The target is a DUF5830 family protein from Halogeometricum.

Target sequence: MDRTERVELGVDLLAHVEADDLSVAEAVDRIETVTTNPTLTREILDAAELRGVIEREGGRILTRRGGTFVRFDSQVVRREGEFTCRRCGAGLSTGHFVRFESGELGPFGSSCIEKVLGRS

Starting minibinder: GEEEEEEEVAAVEAGLSPADKRTFRYIYRMIREAVANGDEEALYIVLRYLKRNPKYLKYFRRGARILREIEGKSDREIRRILREVIRRARRQ

The two are predicted to dock like this:
Amino acid sequence: MDRTERVELGVDLLAHVEADDLSVAEAVDRIETVTTNPTLTREILDAAELRGVIEREGGRILTRRGGTFVRFDSQVVRREGEFTCRRCGAGLSTGHFVRFESGELGPFGSSCIEKVLGRS
Amino acid sequence: GEEEEEEEVAAVEAGLSPADKRTFRYIYRMIREAVANGDEEALYIVLRYLKRNPKYLKYFRRGARILREIEGKSDREIRRILREVIRRARRQ
């Protein structure tokens, strides 16, 4: 996955986070499932802000989210195999992948995909 | 001052591979820019990277101290600490 594709995937992730706002730490926790590169992390945040997906305000990252939640029955694909969760690093026999327009994000365990998307 | 800082950076770089030199310079530049711009977000992102990459963290003693100070703190407290770090660094 090239740099442009990672930036688009990160912006799509932020566009579908269900929480109303995030601290920088909470936003970075989610972006780390896409990339741990600090330059790309900044590019994702900048691109998301430029496109109106987020707003930076006083150390908070306000999401524009709420209207385009992930539909788990059609946008989440489960695959059997041997995976390592991108959020927590745990071994998985079932990987959950979320489909965005820019590509797939995963694998995750079932609880981790909910946390990344802000469902709990 | 600046001359002493340049000597320290040169000494660290002398002990690094070419790839590690580029990464070290990049981290160093990101920190300096974050401080100059008053950018707590950028500083946090770099510190987070250093925490994950201890081979570079050992060359940023102030970074290691800051990471210990913010450990276990709330997001509000972390922001306050980083603002103070930036404020002090700008006065020097």

All structures and binding changes here are computed, not measured, and reflect how a prediction model rates each variant's interface.

## Round 1: positions 19, 49 and 79

With Ala19→Glu, Tyr49→Phe and Arg79→Met, the binder is predicted to bind better, and this variant becomes the incumbent. Position 19, in helix 2, has no lasting contact with the target either way, and Phe49, in helix 3, rests on target Pro38 as the tyrosine did. In helix 6, Arg79 lay against target Gly58 and Gly59 and hydrogen-bonded to the Gly58 backbone; Met79 lies against Gly59 and Val24. Binder Tyr44 also picks up target Val28. Added nonpolar packing may explain the gain, but no single mutation can take the credit.

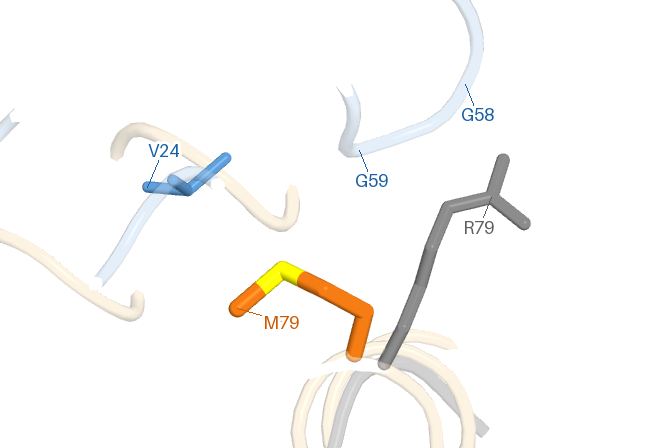
Arg79→Met, with the old side chain in gray, the new one in orange, and target Val24, Gly58 and Gly59 in blue. The close-ups each come from a single predicted structure, whose polar contacts are dashed; some don't hold up in repeat predictions, and the text doesn't count them.

## Round 2: position 39

Asp39→Leu is expected to reduce affinity sharply, so the incumbent stays. The aspartate, in a binder loop, forms a salt bridge with target Arg42, which leucine cannot do. That loss is a plausible cause, although the model cannot place this variant reliably enough to show its contacts.

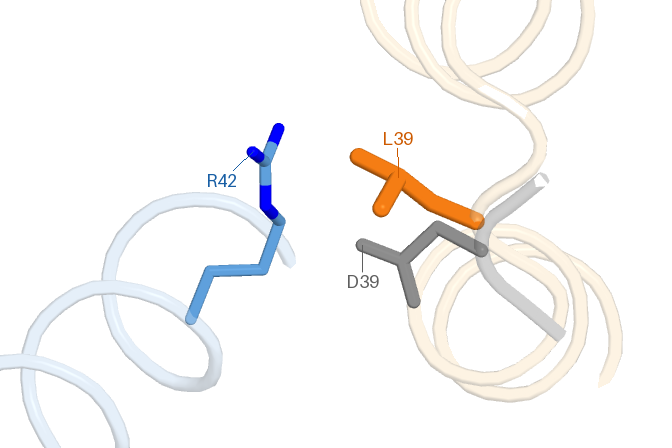
Binder Asp39→Leu, shown with target Arg42.

## Round 3: position 45

The Ile45→Phe variant is predicted to bind far worse and is dropped. Binder Ile45, in helix 3, sits against target Pro38 and Thr41. No dependable arrangement emerges with phenylalanine, so one can only suspect that the rigid ring is too bulky for the space.

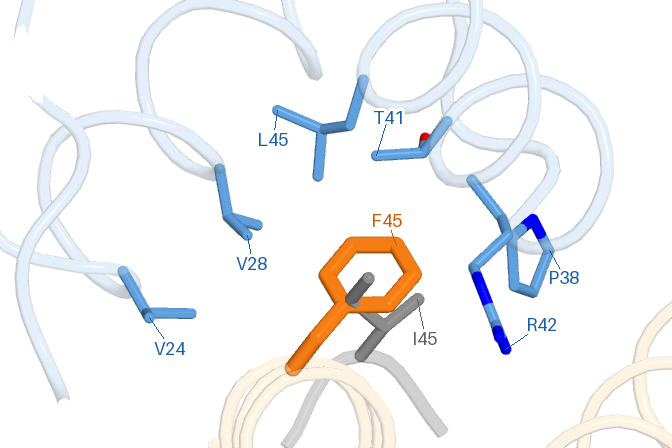
Binder Ile45→Phe among target Val24, Val28, Pro38, Thr41, Arg42 and Leu45.

## Round 4: positions 30 and 75

Pairing Met30→Val with Asp75→Ala greatly reduces expected affinity, and neither is kept. Met30 reaches from binder helix 2 to target Pro38 and Arg42, whereas the shorter valine only grazes Arg42. Asp75, in binder helix 6, nestles against target Ser23 and hydrogen-bonds to it, while alanine makes no persistent contact. Either loss could be responsible, and new packing between binder Glu41 and target Leu45 evidently does not compensate.

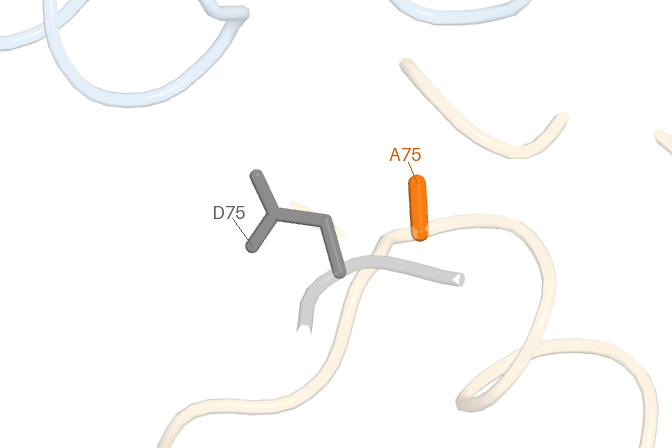
Asp75→Ala, with the old binder laid onto the new pose and no target residue near enough to draw.

## Round 5: position 48

Arg48→Lys is predicted to bind worse, and arginine stays. From binder helix 3, either side chain forms salt bridges with target Asp29 and Glu32. Arginine also covers target Val28, whereas lysine leans on Glu32 instead. Charge alone therefore seems insufficient: the reach and broad, flat end of arginine probably suit this mixed acidic and nonpolar patch.

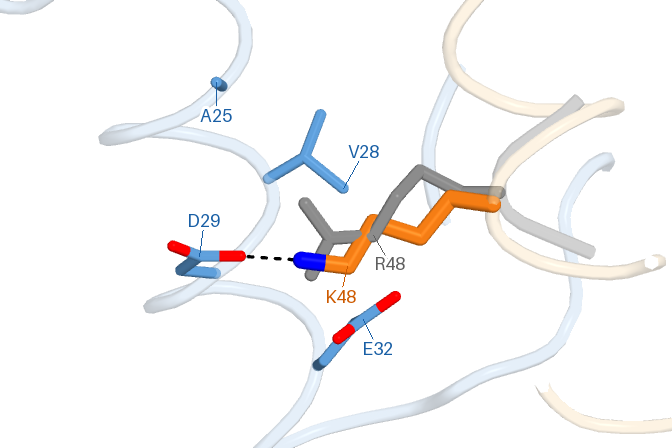
Binder Arg48→Lys with target Ala25, Val28, Asp29 and Glu32.

## Round 6: positions 27 and 75

Together, Ile27→Val and Asp75→Glu are expected to reduce affinity severely, leaving the incumbent in place. Neither residue at binder position 27 touches the target consistently here. Glu75 keeps the hydrogen bond and packing with target Ser23, and adds contact with Val24 and a hydrogen bond to the Ala25 backbone. Binder Tyr44 loses target Val28, but overall the contacts do not explain so large a drop.

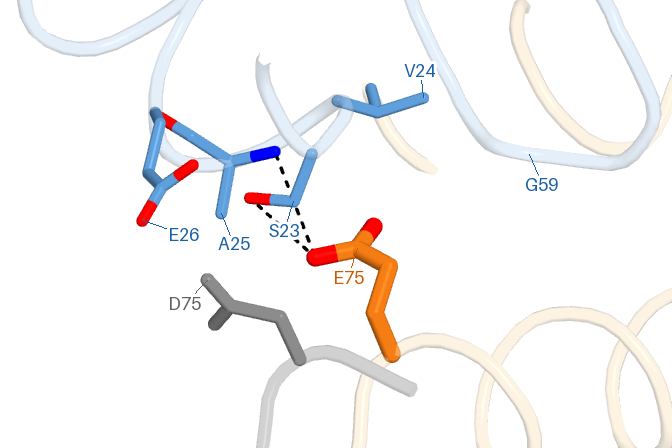
Binder Asp75→Glu with target Ser23, Val24, Ala25, Glu26 and Gly59.

## Round 7: position 75

On its own, Asp75→Glu is predicted to bind far worse and is discarded. This time the model finds no trustworthy placement for the binder, and the drop occurs without any change at position 27. Glutamate preserves the charge but adds a methylene, which suggests that the site beside target Ser23 is sensitive to side-chain length.

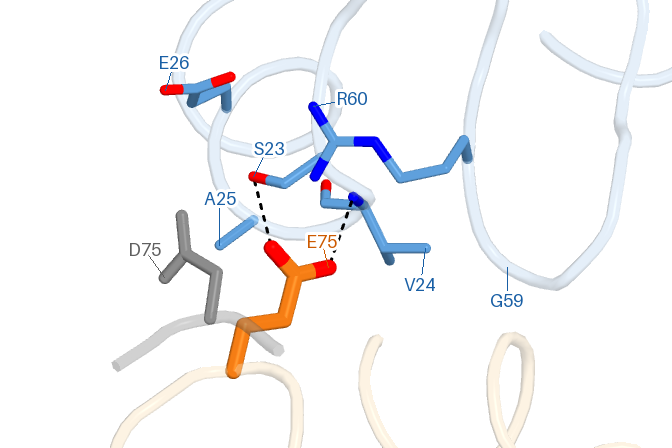
Binder Asp75→Glu with target Ser23, Val24, Ala25, Glu26, Gly59 and Arg60.

## Round 8: position 41

Glu41→Ile is expected to enhance affinity and joins the incumbent. In binder helix 3, the glutamate touched target Val24 and formed a salt bridge with Arg56. Isoleucine packs against those same residues, while binder Asp39 takes over the bridge to Arg56, at the price of approaching the like-charged target Asp46. Binder Met30 also gains target Thr39. A branched hydrocarbon is probably a better neighbour for Val24, especially when another acid can satisfy Arg56.

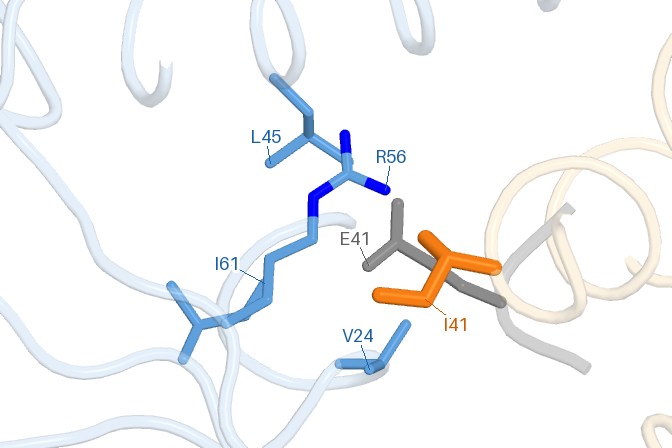
Binder Glu41→Ile with target Val24, Leu45, Arg56 and Ile61.

## Round 9: positions 33, 45 and 79

A variant carrying Glu33→Gln, Ile45→Leu and Met79→Leu is predicted to bind worse and is set aside. Neutral Gln33, in binder helix 2, loses the salt bridge to target Arg42, and binder Asp39 switches from target Arg56 to Arg42. Leu45 keeps the isoleucine's partners and adds target Val28, but Leu79 leaves target Gly59 and only brushes Val24. The losses at 33 and 79 look the likelier causes, though the mutations are not tested separately.

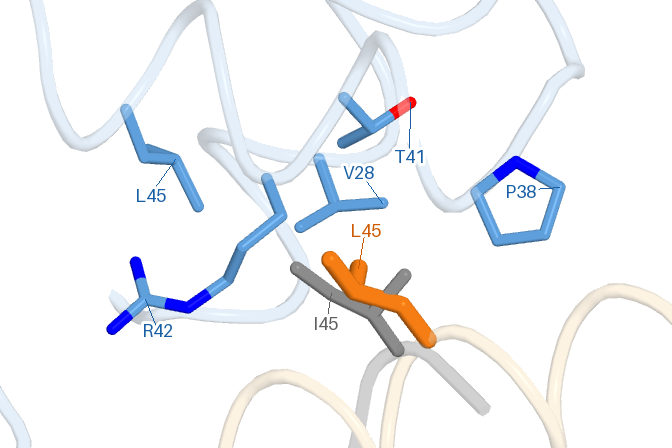
Binder Ile45→Leu with target Val28, Pro38, Thr41, Arg42 and Leu45.

## Round 10: positions 44, 48 and 79

Combining Tyr44→Phe, Arg48→Lys and Met79→Ser reduces expected affinity steeply, so the incumbent holds. Phe44, in binder helix 3, still covers target Val24 and Ala25, and Lys48 retains target Val28, Asp29 and Glu32. Small, polar Ser79 loses Val24 and scarcely reaches target Gly59. Lys48 was already unfavorable alone, and lost packing at 79 may add to that. The value of the tyrosine hydroxyl remains unresolved.

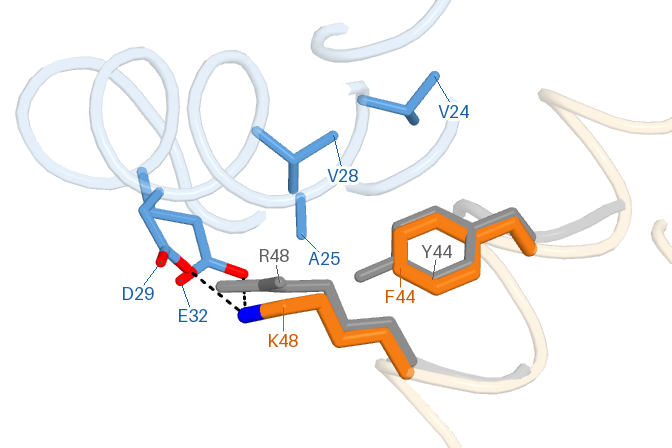
Binder Arg48→Lys and Tyr44→Phe with target Val24, Ala25, Val28, Asp29 and Glu32.

## Round 11: positions 44 and 52

With Tyr44→Asp and Arg52→Lys, the design is predicted to bind far worse and goes no further. In the incumbent, Tyr44 lies over target Val24 and Ala25, and Arg52, further along helix 3, pairs with target Glu32. The variant's position on the target is too uncertain to interpret. Chemically, replacing an aromatic ring with a small acid on a nonpolar patch is the more suspect change.

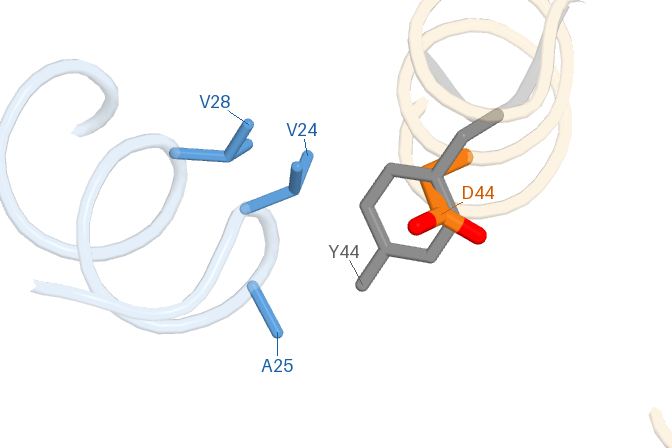
Binder Tyr44→Asp with target Val24, Ala25 and Val28.

## Round 12: positions 26 and 52

Tyr26→Gln with Arg52→Lys is expected to enhance affinity, and both mutations are carried forward. Tyr26, in binder helix 2, rested on target Pro38; glutamine just skims target Asn37 and Thr39. Lys52 preserves the salt bridge to target Glu32. These contacts offer no clear reason for the gain, and neither mutation is isolated. Lysine is at least tolerated here, which points further toward Asp44 as the problem in the previous round.

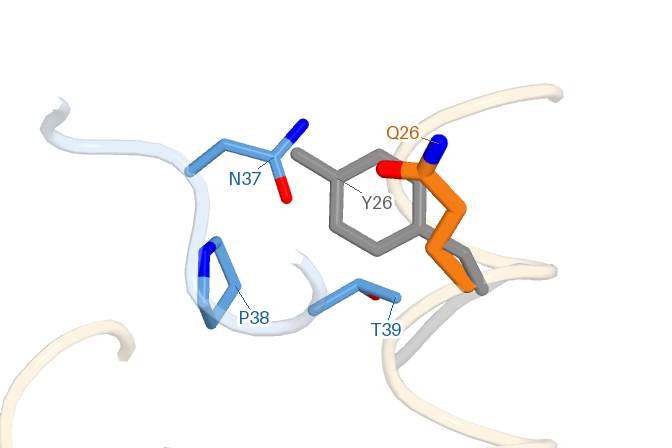
Binder Tyr26→Gln with target Asn37, Pro38 and Thr39.

## Round 13: position 42

Ala42→Asp leaves predicted binding about the same and is not adopted. This helix 3 residue of the binder still touches target Arg42 and now forms a salt bridge with Arg56. Meanwhile, binder Ile27 loses target Pro38 and binder Ile45 loses Arg42, so the new charge pair may be offset by poorer packing.

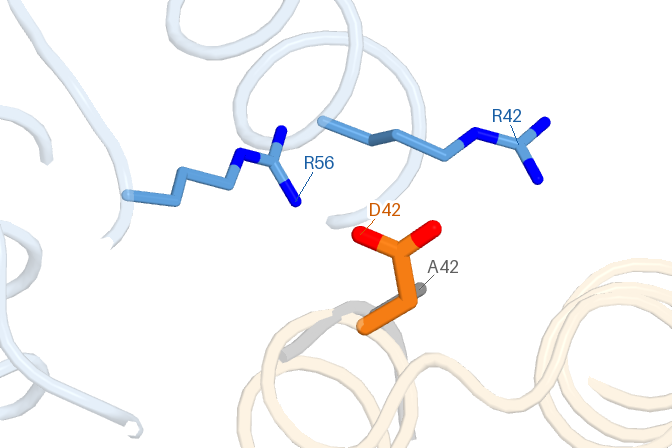
Binder Ala42→Asp with target Arg42 and Arg56.

## Round 14: positions 30 and 75

The combination of Met30→Phe and Asp75→Ala is predicted to bind far worse, and the incumbent remains. Phe30 keeps target Pro38 and Arg42 and adds Thr39, although binder Glu33 loses its bridge to Arg42. Ala75 again gives up target Ser23. That loss, shared with round 4, is the natural suspect, but alanine is never tried without a change at position 30.

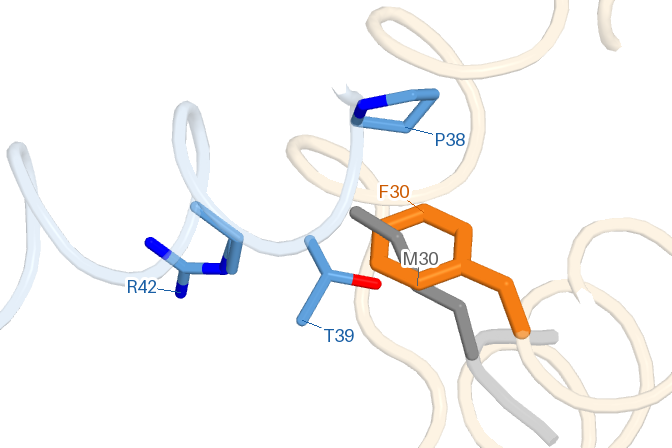
Binder Met30→Phe with target Pro38, Thr39 and Arg42.

## Round 15: position 52

After Lys52→Pro, expected affinity is essentially unchanged, and lysine is retained. The salt bridge to target Glu32 disappears, while binder Arg48 gains a hydrogen bond to the backbone of target Ala25. Either the bridge contributes little or the new bond makes up for it.

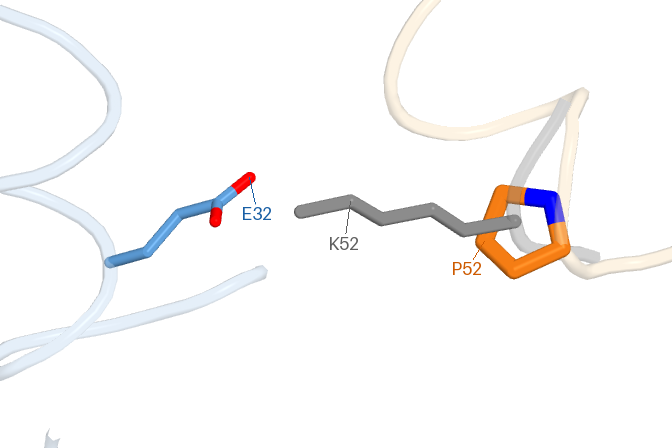
Binder Lys52→Pro with target Glu32.

## Round 16: positions 5, 29 and 76

With Glu5→Thr, Arg29→Glu and Arg76→Glu, the variant is predicted to bind about as well as the incumbent, which stays. These binder positions, in helices 1, 2 and 6 respectively, make no sustained target contact before or after, which probably explains why the changes in charge matter so little together.

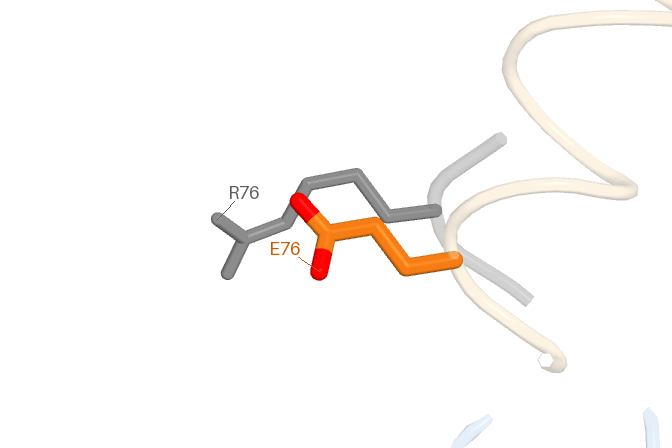
Binder Arg76→Glu, with no target residue close enough to draw.

## What the target wants

The best design is the incumbent from round 12, which is predicted to bind far better than the start, with a confidently modelled interface. It carries Ala19→Glu, Tyr26→Gln, Glu41→Ile, Tyr49→Phe, Arg52→Lys and Arg79→Met.

Final sequence: GEEEEEEEVAAVEAGLSPEDKRTFRQIYRMIREAVANGDEIALYIVLRFLKKNPKYLKYFRRGARILREIEGKSDREIMRILREVIRRARRQ

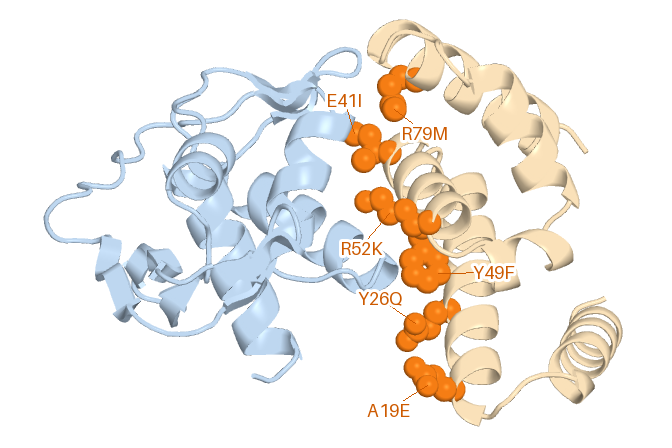
The final complex, with the target in pale blue, the binder in pale orange, and side chains that differ from the start as orange spheres.

The predictions favor nonpolar packing around target Val24, supplied by binder Ile41, Tyr44 and Met79, and around target Pro38, supplied by binder Ile27, Met30, Ile45 and Phe49. Single mutations support isoleucine over glutamate at 41 and over phenylalanine at 45. The case for an aromatic ring at 44 and methionine at 30 and 79 is less direct, because it rests on combined mutations.

Around these patches, the predictions favor specific polar side chains on the binder: Asp75 for target Ser23, Arg48 for target Asp29 and Glu32, and Asp39 for target Arg42 or Arg56. Binder position 52 is more forgiving, and 42 accepts alanine or aspartate. The predictions argue against leucine at 39, a bulky ring at 45 and probably an acid at 44. They also disfavor glutamate at 75 and lysine at 48, where keeping the charge is not enough and length and shape appear to matter too.